# A nanobody against a Streptomycetaceae helicase associated domain

A surface rich in alanine offers a binder little to grip. The site considered here, on a helicase associated domain-containing protein from Streptomycetaceae, combined an alanine-rich helix with a short loop and the end of the chain. The chemical problem was to find side chains that suited this mixture of small nonpolar groups, exposed backbone and occasional acids. Every structure and every verdict on binding below was computed, and none was measured.

The target sequence, possibly a single domain of the protein: MAFRSAVSAPAAAGPEVSHAEKEQRNLATAAQFRAREGHLNVPRKHKETLALPDGTTVEVGLGLFITNSRSHCGDIPAARAARLTELGMRWA

The starting nanobody (VHH): EVQLVESGGGLVQAGGSLRLSCAASGSISSIYFMGWYRQAPGKQRVVVASINRKGGTAYSNSVKGRFTISRDNAKNTVYLQMNSLKPEDTAVYYCWLIDGDGDLYWGQGTQVTVSS

The two are predicted to dock like this:
Amino acid sequence: MAFRSAVSAPAAAGPEVSHAEKEQRNLATAAQFRAREGHLNVPRKHKETLALPDGTTVEVGLGLFITNSRSHCGDIPAARAARLTELGMRWA
Amino acid sequence: EVQLVESGGGLVQAGGSLRLSCAASGSISSIYFMGWYRQAPGKQRVVVASINRKGGTAYSNSVKGRFTISRDNAKNTVYLQMNSLKPEDTAVYYCWLIDGDGDLYWGQGTQVTVSS
Repeated sequence: MAFRSAVSAPAAAGPEVSHAEKEQRNLATAAQFRAREGHLNVPRKHKETLALPDGTTVEVGLGLFITNSRSHCGDIPAARAARLTELGMRWA
Repeated sequence: EVQLVESGGGLVQAGGSLRLSCAASGSISSIYFMGWYRQAPGKQRVVVASINRKGGTAYSNSVKGRFTISRDNAKNTVYLQMNSLKPEDTAVYYCWLIDGDGDLYWGQGTQVTVSS
């Protein structure tokens, strides 16, 4: 599911959020931040609220996601590298 | 300094195929990612395909099943095999590369035009 609510998970962050779903949420918040701020210089401690299609929300540690992606640049998935680069990520 | 040189673009009829190549040259310490973006007239540059240093690939939904990215590490070259081309694939295709220092490089682009 490209952009699916975590409705299968309980409102209290259910146990069934897959790595793929978590990745999609991280990338969605990166896109949301970029659209709002015009850049992807995200403070390390920043958390971004993501509204899901079912009307619920989740809080995503976007600052940590960006920081960890930069720190592990050579080892992250190709899809993440490509999407973050599209959004203006500075890797150096 | 890294230079990227694209080749293989051109004019092709819908349903046809093209193979793009992008060779990286210069002082290359290592290559973490290579890939392809495209930009249609008046549109933003968007992801087409990417490949990491371990051979893991990713594709946009619009090209999955039709395009294949591959990499020749000995030649520092990435390829994009484009099959079943559609008029909406018409764009300038840009090679990109992220090296081991985290530096991002772009090619000059190669035009792909798909006529119906």

Residues are numbered sequentially along each chain, not by an antibody scheme. On the target, C73 to P77 formed the loop, A78 to E86 lay along the helix, and W91 and A92 ended the chain. In each round, a script made a substitution in the incumbent, the best design so far, and the two were compared.

Round 1. The substitution F33→E replaced a CDR1 phenylalanine that rested against target I76, A78 and A81, where the loop met the helix. The result was a large predicted loss, and the starting design stayed in place. The variant could not be positioned reliably on the target. Glutamate probably suited this nonpolar patch poorly, since it removed a broad ring and brought a charge that is costly to bury.

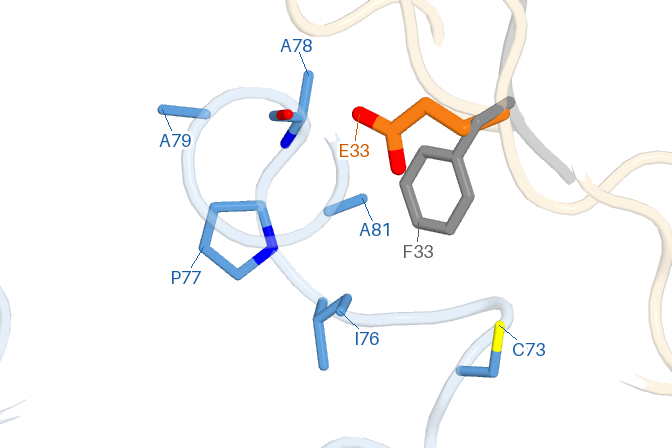
F33→E laid onto the incumbent's pose near target I76, A78 and A81, with the old side chain gray, the new one orange and target residues blue. Here and below, any dashes link polar atoms that lie close in one sampled model; a bond that most other predictions lack is treated as absent in the text.

Round 2. In CDR3, D101→T changed an aspartate that only grazed target A92. The variant was about level by the score and was not kept. Threonine made the same marginal contact, which suggested that the charge at this peripheral position mattered little.

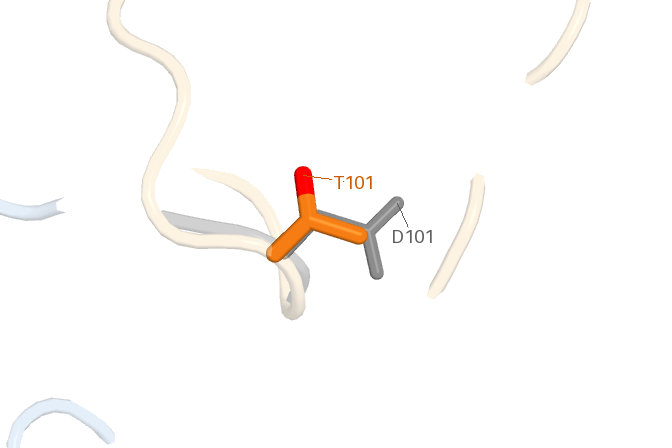
D101→T, with no target residue close enough to be drawn.

Round 3. I98, also in CDR3, lay against target W91 before the substitution I98→Y. This variant was a poorer predicted binder and was set aside. Its binding mode was uncertain, leaving no new contacts to interpret. A compact, branched hydrocarbon may have fitted beside the tryptophan more easily than a long ring with a polar tip.

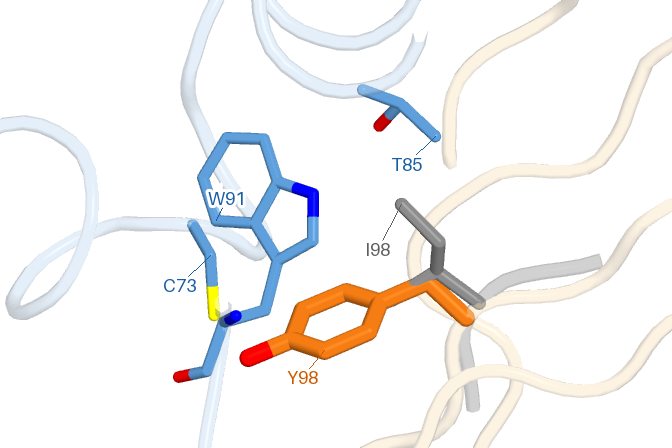
I98→Y with target C73, T85 and W91.

Round 4. Y32→N altered the CDR1 tyrosine that leaned on target C73 and G74. Predicted binding was essentially unchanged, so the incumbent remained. Asparagine touched the same residues, while nearby contacts rearranged. Binder N52 gained a hydrogen bond to the I76 backbone, I98 reached C73, and F33 lost contact with I76. Binder R53 now bonded to the G74 backbone through its own backbone instead of its side chain. These changes may have offset one another, and a ring did not appear essential at position 32.

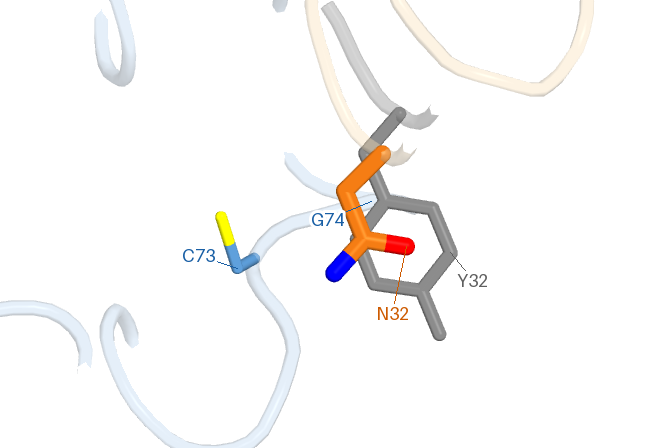
Y32→N beside target C73 and G74.

Round 5. The substitution L104→A shortened a CDR3 leucine that met T85 on the target helix. It was expected to reduce affinity and was dropped. The model gave no dependable placement for the complex. A lone methyl group may have been too little to fill the space near T85 or to support the CDR3 loop.

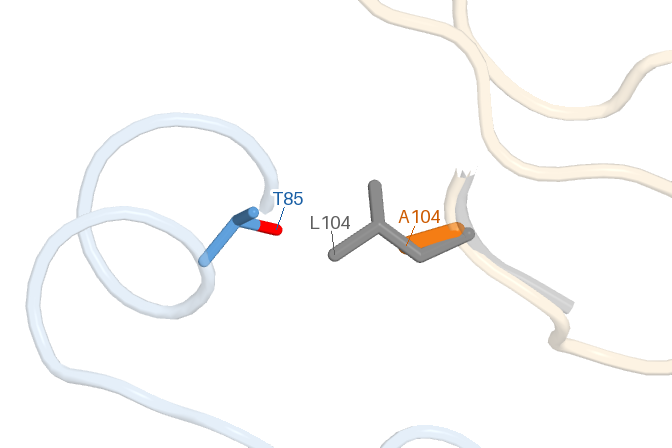
L104→A near target T85.

Round 6. CDR2 residue N52 brushed target I76 and A78, and N52→S gave it a smaller polar side chain. This was a predicted gain, and the variant became the incumbent. Serine itself made only faint contact with A78. Farther away, binder G102 formed a backbone-to-backbone hydrogen bond with target A92, and framework W106 came against T85. The benefit was therefore probably indirect, with the smaller residue letting the nanobody settle differently.

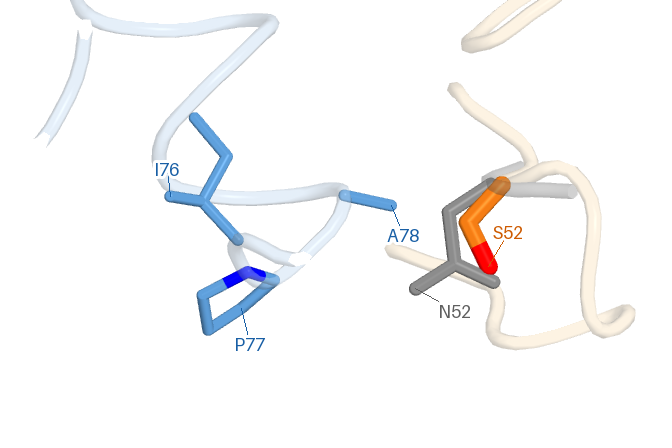
N52→S near target I76, P77 and A78.

Round 7. F33→Y added a hydroxyl to the ring that, in the new incumbent, contacted target C73, I76, A78 and A81. The variant was superior by the score and was carried forward with S52. Tyrosine lay against C73, G74, A78 and A81 and hydrogen-bonded to the backbone of G74, D75 and I76. Binder S50 lost its packing against A78, and the bond between binder G102 and target A92 disappeared. The likely advantage was that the ring still covered the alanines while the hydroxyl satisfied exposed polar groups in the loop.

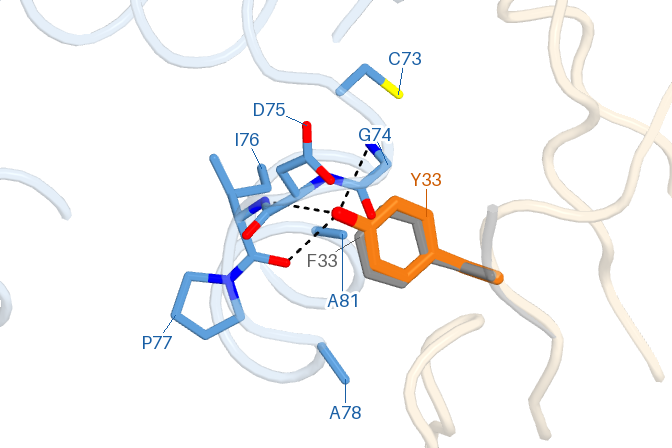
F33→Y with the target loop from C73 to P77 and helix residues A78 and A81.

Round 8. G102 in CDR3 made only glancing contact with target W91 and A92, and G102→L placed a bulky side chain there. The variant was a much poorer predicted binder and was discarded. Leucine did reach C73, W91 and A92, but the whole pose shifted. Binder Y37 lost contact with T85, V47 lost its backbone hydrogen bond to E86, and R53 lost its bond to the G74 backbone. The added bulk, or the loss of glycine's flexibility, seemed to have bought local contact at the expense of the wider fit.

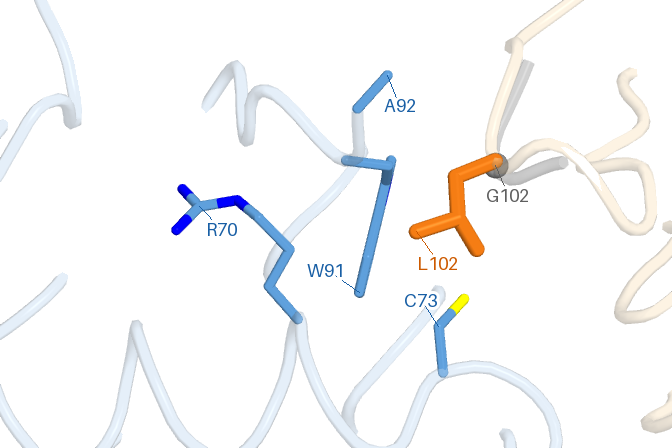
G102→L with target R70, C73, W91 and A92.

Round 9. The CDR2 serine changed by S50→D had donated a hydrogen bond to the backbone of target A78. The substitution was expected to reduce affinity sharply, and serine was retained. No trustworthy complex emerged. Aspartate normally cannot donate such a bond, and its larger, charged side chain would probably have been confined against the helix alanines without a partner.

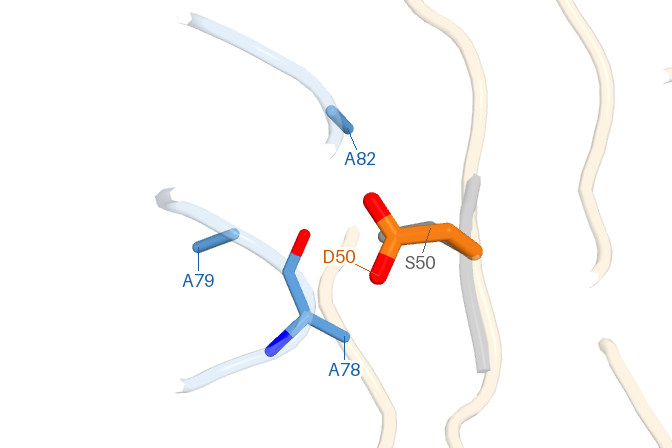
S50→D laid onto the incumbent's pose near target A78, A79 and A82.

Round 10. Y32→L returned to the tyrosine lying against target C73 and G74. The variant proved inferior by the score and was not adopted. Leucine touched the same residues, so the contacts did not explain the difference. Since asparagine had been tolerated in an earlier background, this position may have preferred a side chain with some polarity.

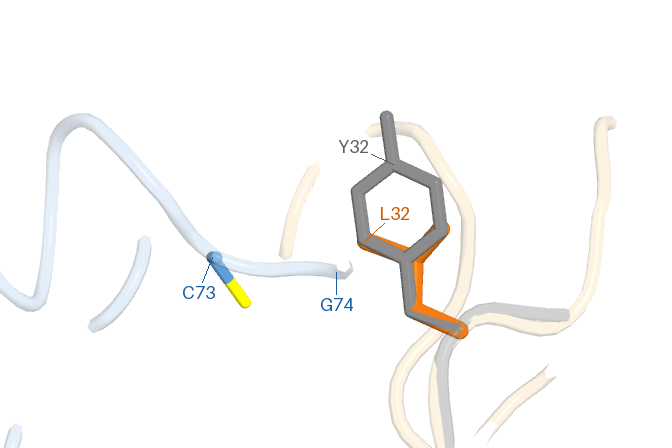
Y32→L beside target C73 and G74.

Round 11. Y33→G removed the side chain that covered target C73, G74, A78 and A81 and bonded to the loop backbone. A large predicted loss followed, and the incumbent stood. The variant had no well-defined position on the target. Glycine could supply neither the ring nor the hydroxyl, and it may also have loosened CDR1.

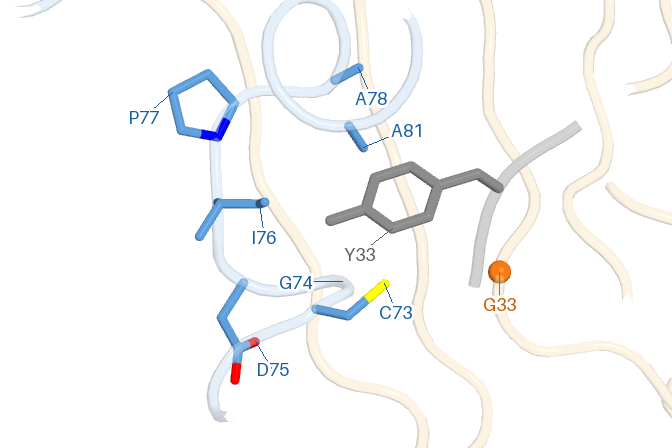
Y33→G with target residues C73 to A78 and A81.

Round 12. R53 in CDR2 touched target G74, hydrogen-bonded to its backbone and formed a salt bridge with D75. With R53→Q, the design was a poorer predicted binder, so arginine stayed. Glutamine preserved the hydrogen bond but lost the packing and the salt bridge, although binder Y33 gained contact with I76. Arginine's positive charge and reach were probably what suited this acidic part of the loop.

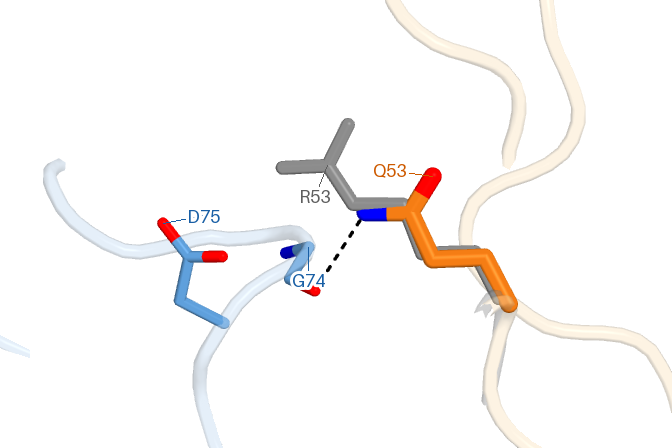
R53→Q beside target G74 and D75.

Round 13. Y33→M put a flexible, nonpolar chain in place of the tyrosine bridging the target's loop backbone and helix alanines. The variant was far inferior by the score and was rejected. Its placement was too uncertain to read contacts from. Taken with the glutamate and glycine variants, this suggested that hydrophobicity alone was insufficient at position 33 and that a flat, rigid ring mattered.

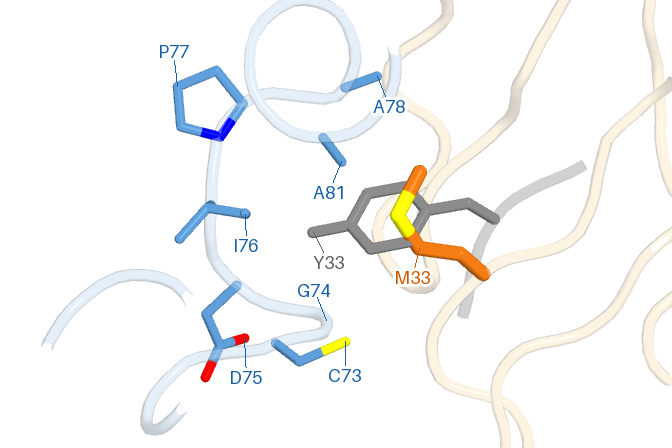
Y33→M with target residues C73 to A78 and A81.

Round 14. I51→V trimmed a CDR2 isoleucine that scarcely reached target A78. No appreciable change in affinity was predicted, and I51 was kept. Valine was just as remote from the target. This side chain usually points into the nanobody core, where a similar branched residue could plausibly do the same job.

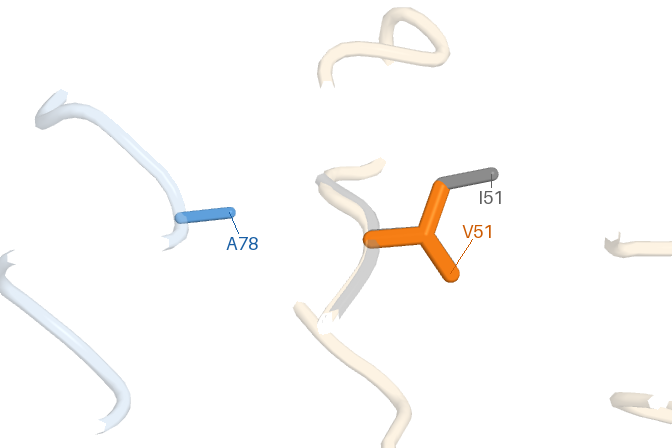
I51→V near target A78.

Round 15. L104→T exchanged the CDR3 leucine resting on target T85 for a shorter, branched residue with a hydroxyl. The substitution was expected to enhance affinity, and it joined S52 and Y33 in the incumbent. Threonine only skimmed T85 and W91, but contacts along the helix were redistributed. Binder Y37 gained packing against A82, V46 against E86 and S50 against A78. Meanwhile, Y37 lost its hydrogen bond to the E86 backbone, V47 its packing against E86, and A58 its contact with A78. Smaller size alone was an unlikely explanation, because alanine had fared worse than leucine in an earlier background. Threonine's branching may have supported CDR3 while letting the helix sit differently.

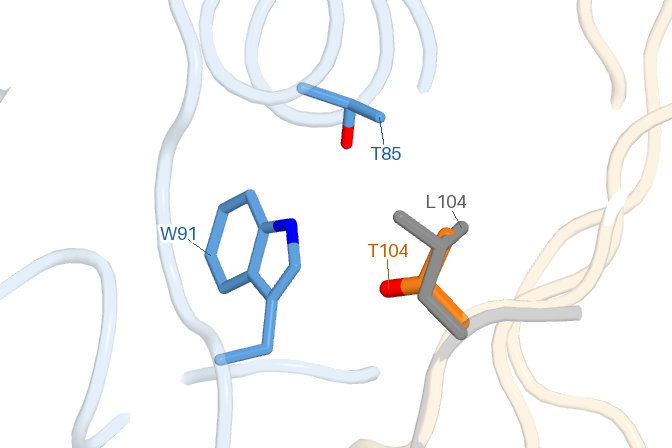
L104→T near target T85 and W91.

Round 16. S50→M lengthened the serine that now both touched target A78 and bonded to its backbone. The predicted loss was large, and the incumbent was unchanged. Methionine spread across A78, A81 and A82, and binder A58 regained contact with A78. However, the hydrogen bond vanished and binder W96 lost its contacts with A81 and A82. Methionine apparently competed with the tryptophan for the same surface. As with aspartate, the position seemed to need a small hydrogen-bond donor.

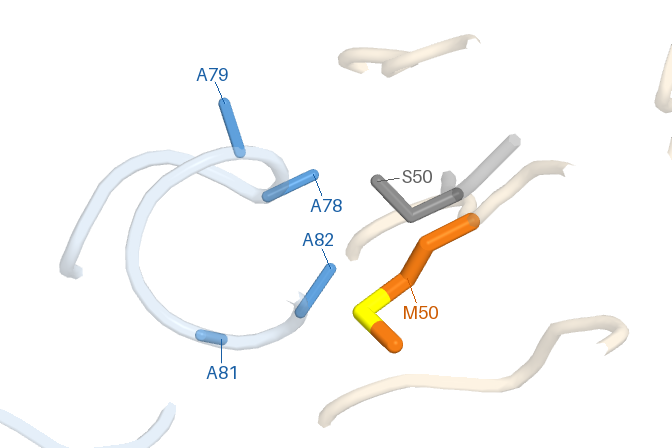
S50→M with target A78, A79, A81 and A82.

Round 17. W96, at the base of CDR3, covered target A81, A82 and T85 before the substitution W96→E. The outcome was a much poorer predicted binder, which was not retained. The model could not settle on a convincing complex. Glutamate probably failed to replace the broad indole surface, and it brought a negative charge to a largely nonpolar helix face near target E86.

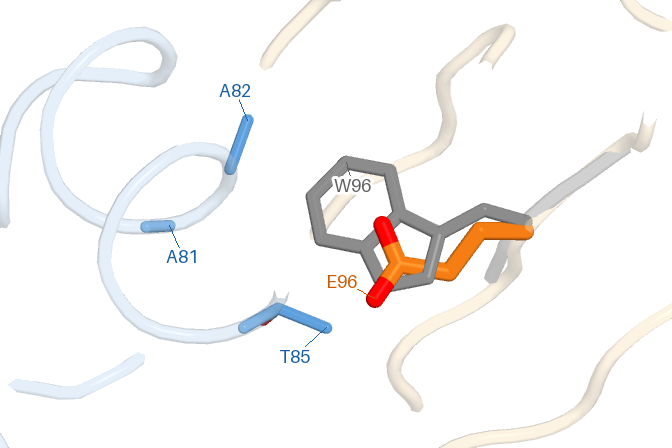
W96→E laid onto the incumbent's pose near target A81, A82 and T85.

The best design overall was the incumbent from round 15, carrying F33→Y/N52→S/L104→T. It was a far better predicted binder than the starting nanobody, and its interface was modelled with confidence.

The final sequence: EVQLVESGGGLVQAGGSLRLSCAASGSISSIYYMGWYRQAPGKQRVVVASISRKGGTAYSNSVKGRFTISRDNAKNTVYLQMNSLKPEDTAVYYCWLIDGDGDTYWGQGTQVTVSS

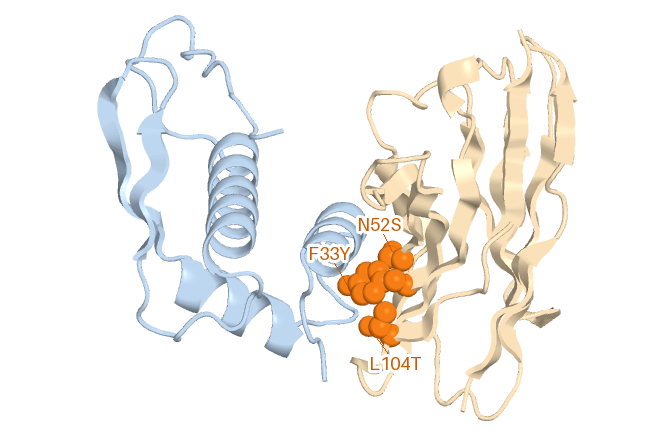
The whole final complex, with the target pale blue, the binder pale orange and the side chains that differ from the start shown as orange spheres.

For this target, the predictions favored aromatic cover over the helix and polar partners for the loop. Binder position 33 did best as tyrosine, whose ring covered target A78 and A81 while its hydroxyl engaged the backbone from G74 to I76. Position 96 favored tryptophan over target A81, A82 and T85, and position 53 favored arginine opposite D75. Position 50 called for a small donor such as serine to reach the A78 backbone, and position 98 for a compact hydrophobe against W91. Binder framework residues Y37, V46, V47 and W106 completed the contact with target A82, T85 and E86, although none was varied.

Around this core, the predictions preferred serine at binder position 52, glycine at 102 and threonine at 104, probably for the overall fit they allowed. Position 32 accepted tyrosine or asparagine more readily than leucine, while 51 and 101 tolerated the modest changes tried. The models argued against acids facing the helix alanines, against losing the ring at 33 or 96, and against extra bulk at 50, 98 or 102, even where a larger side chain made new contacts of its own.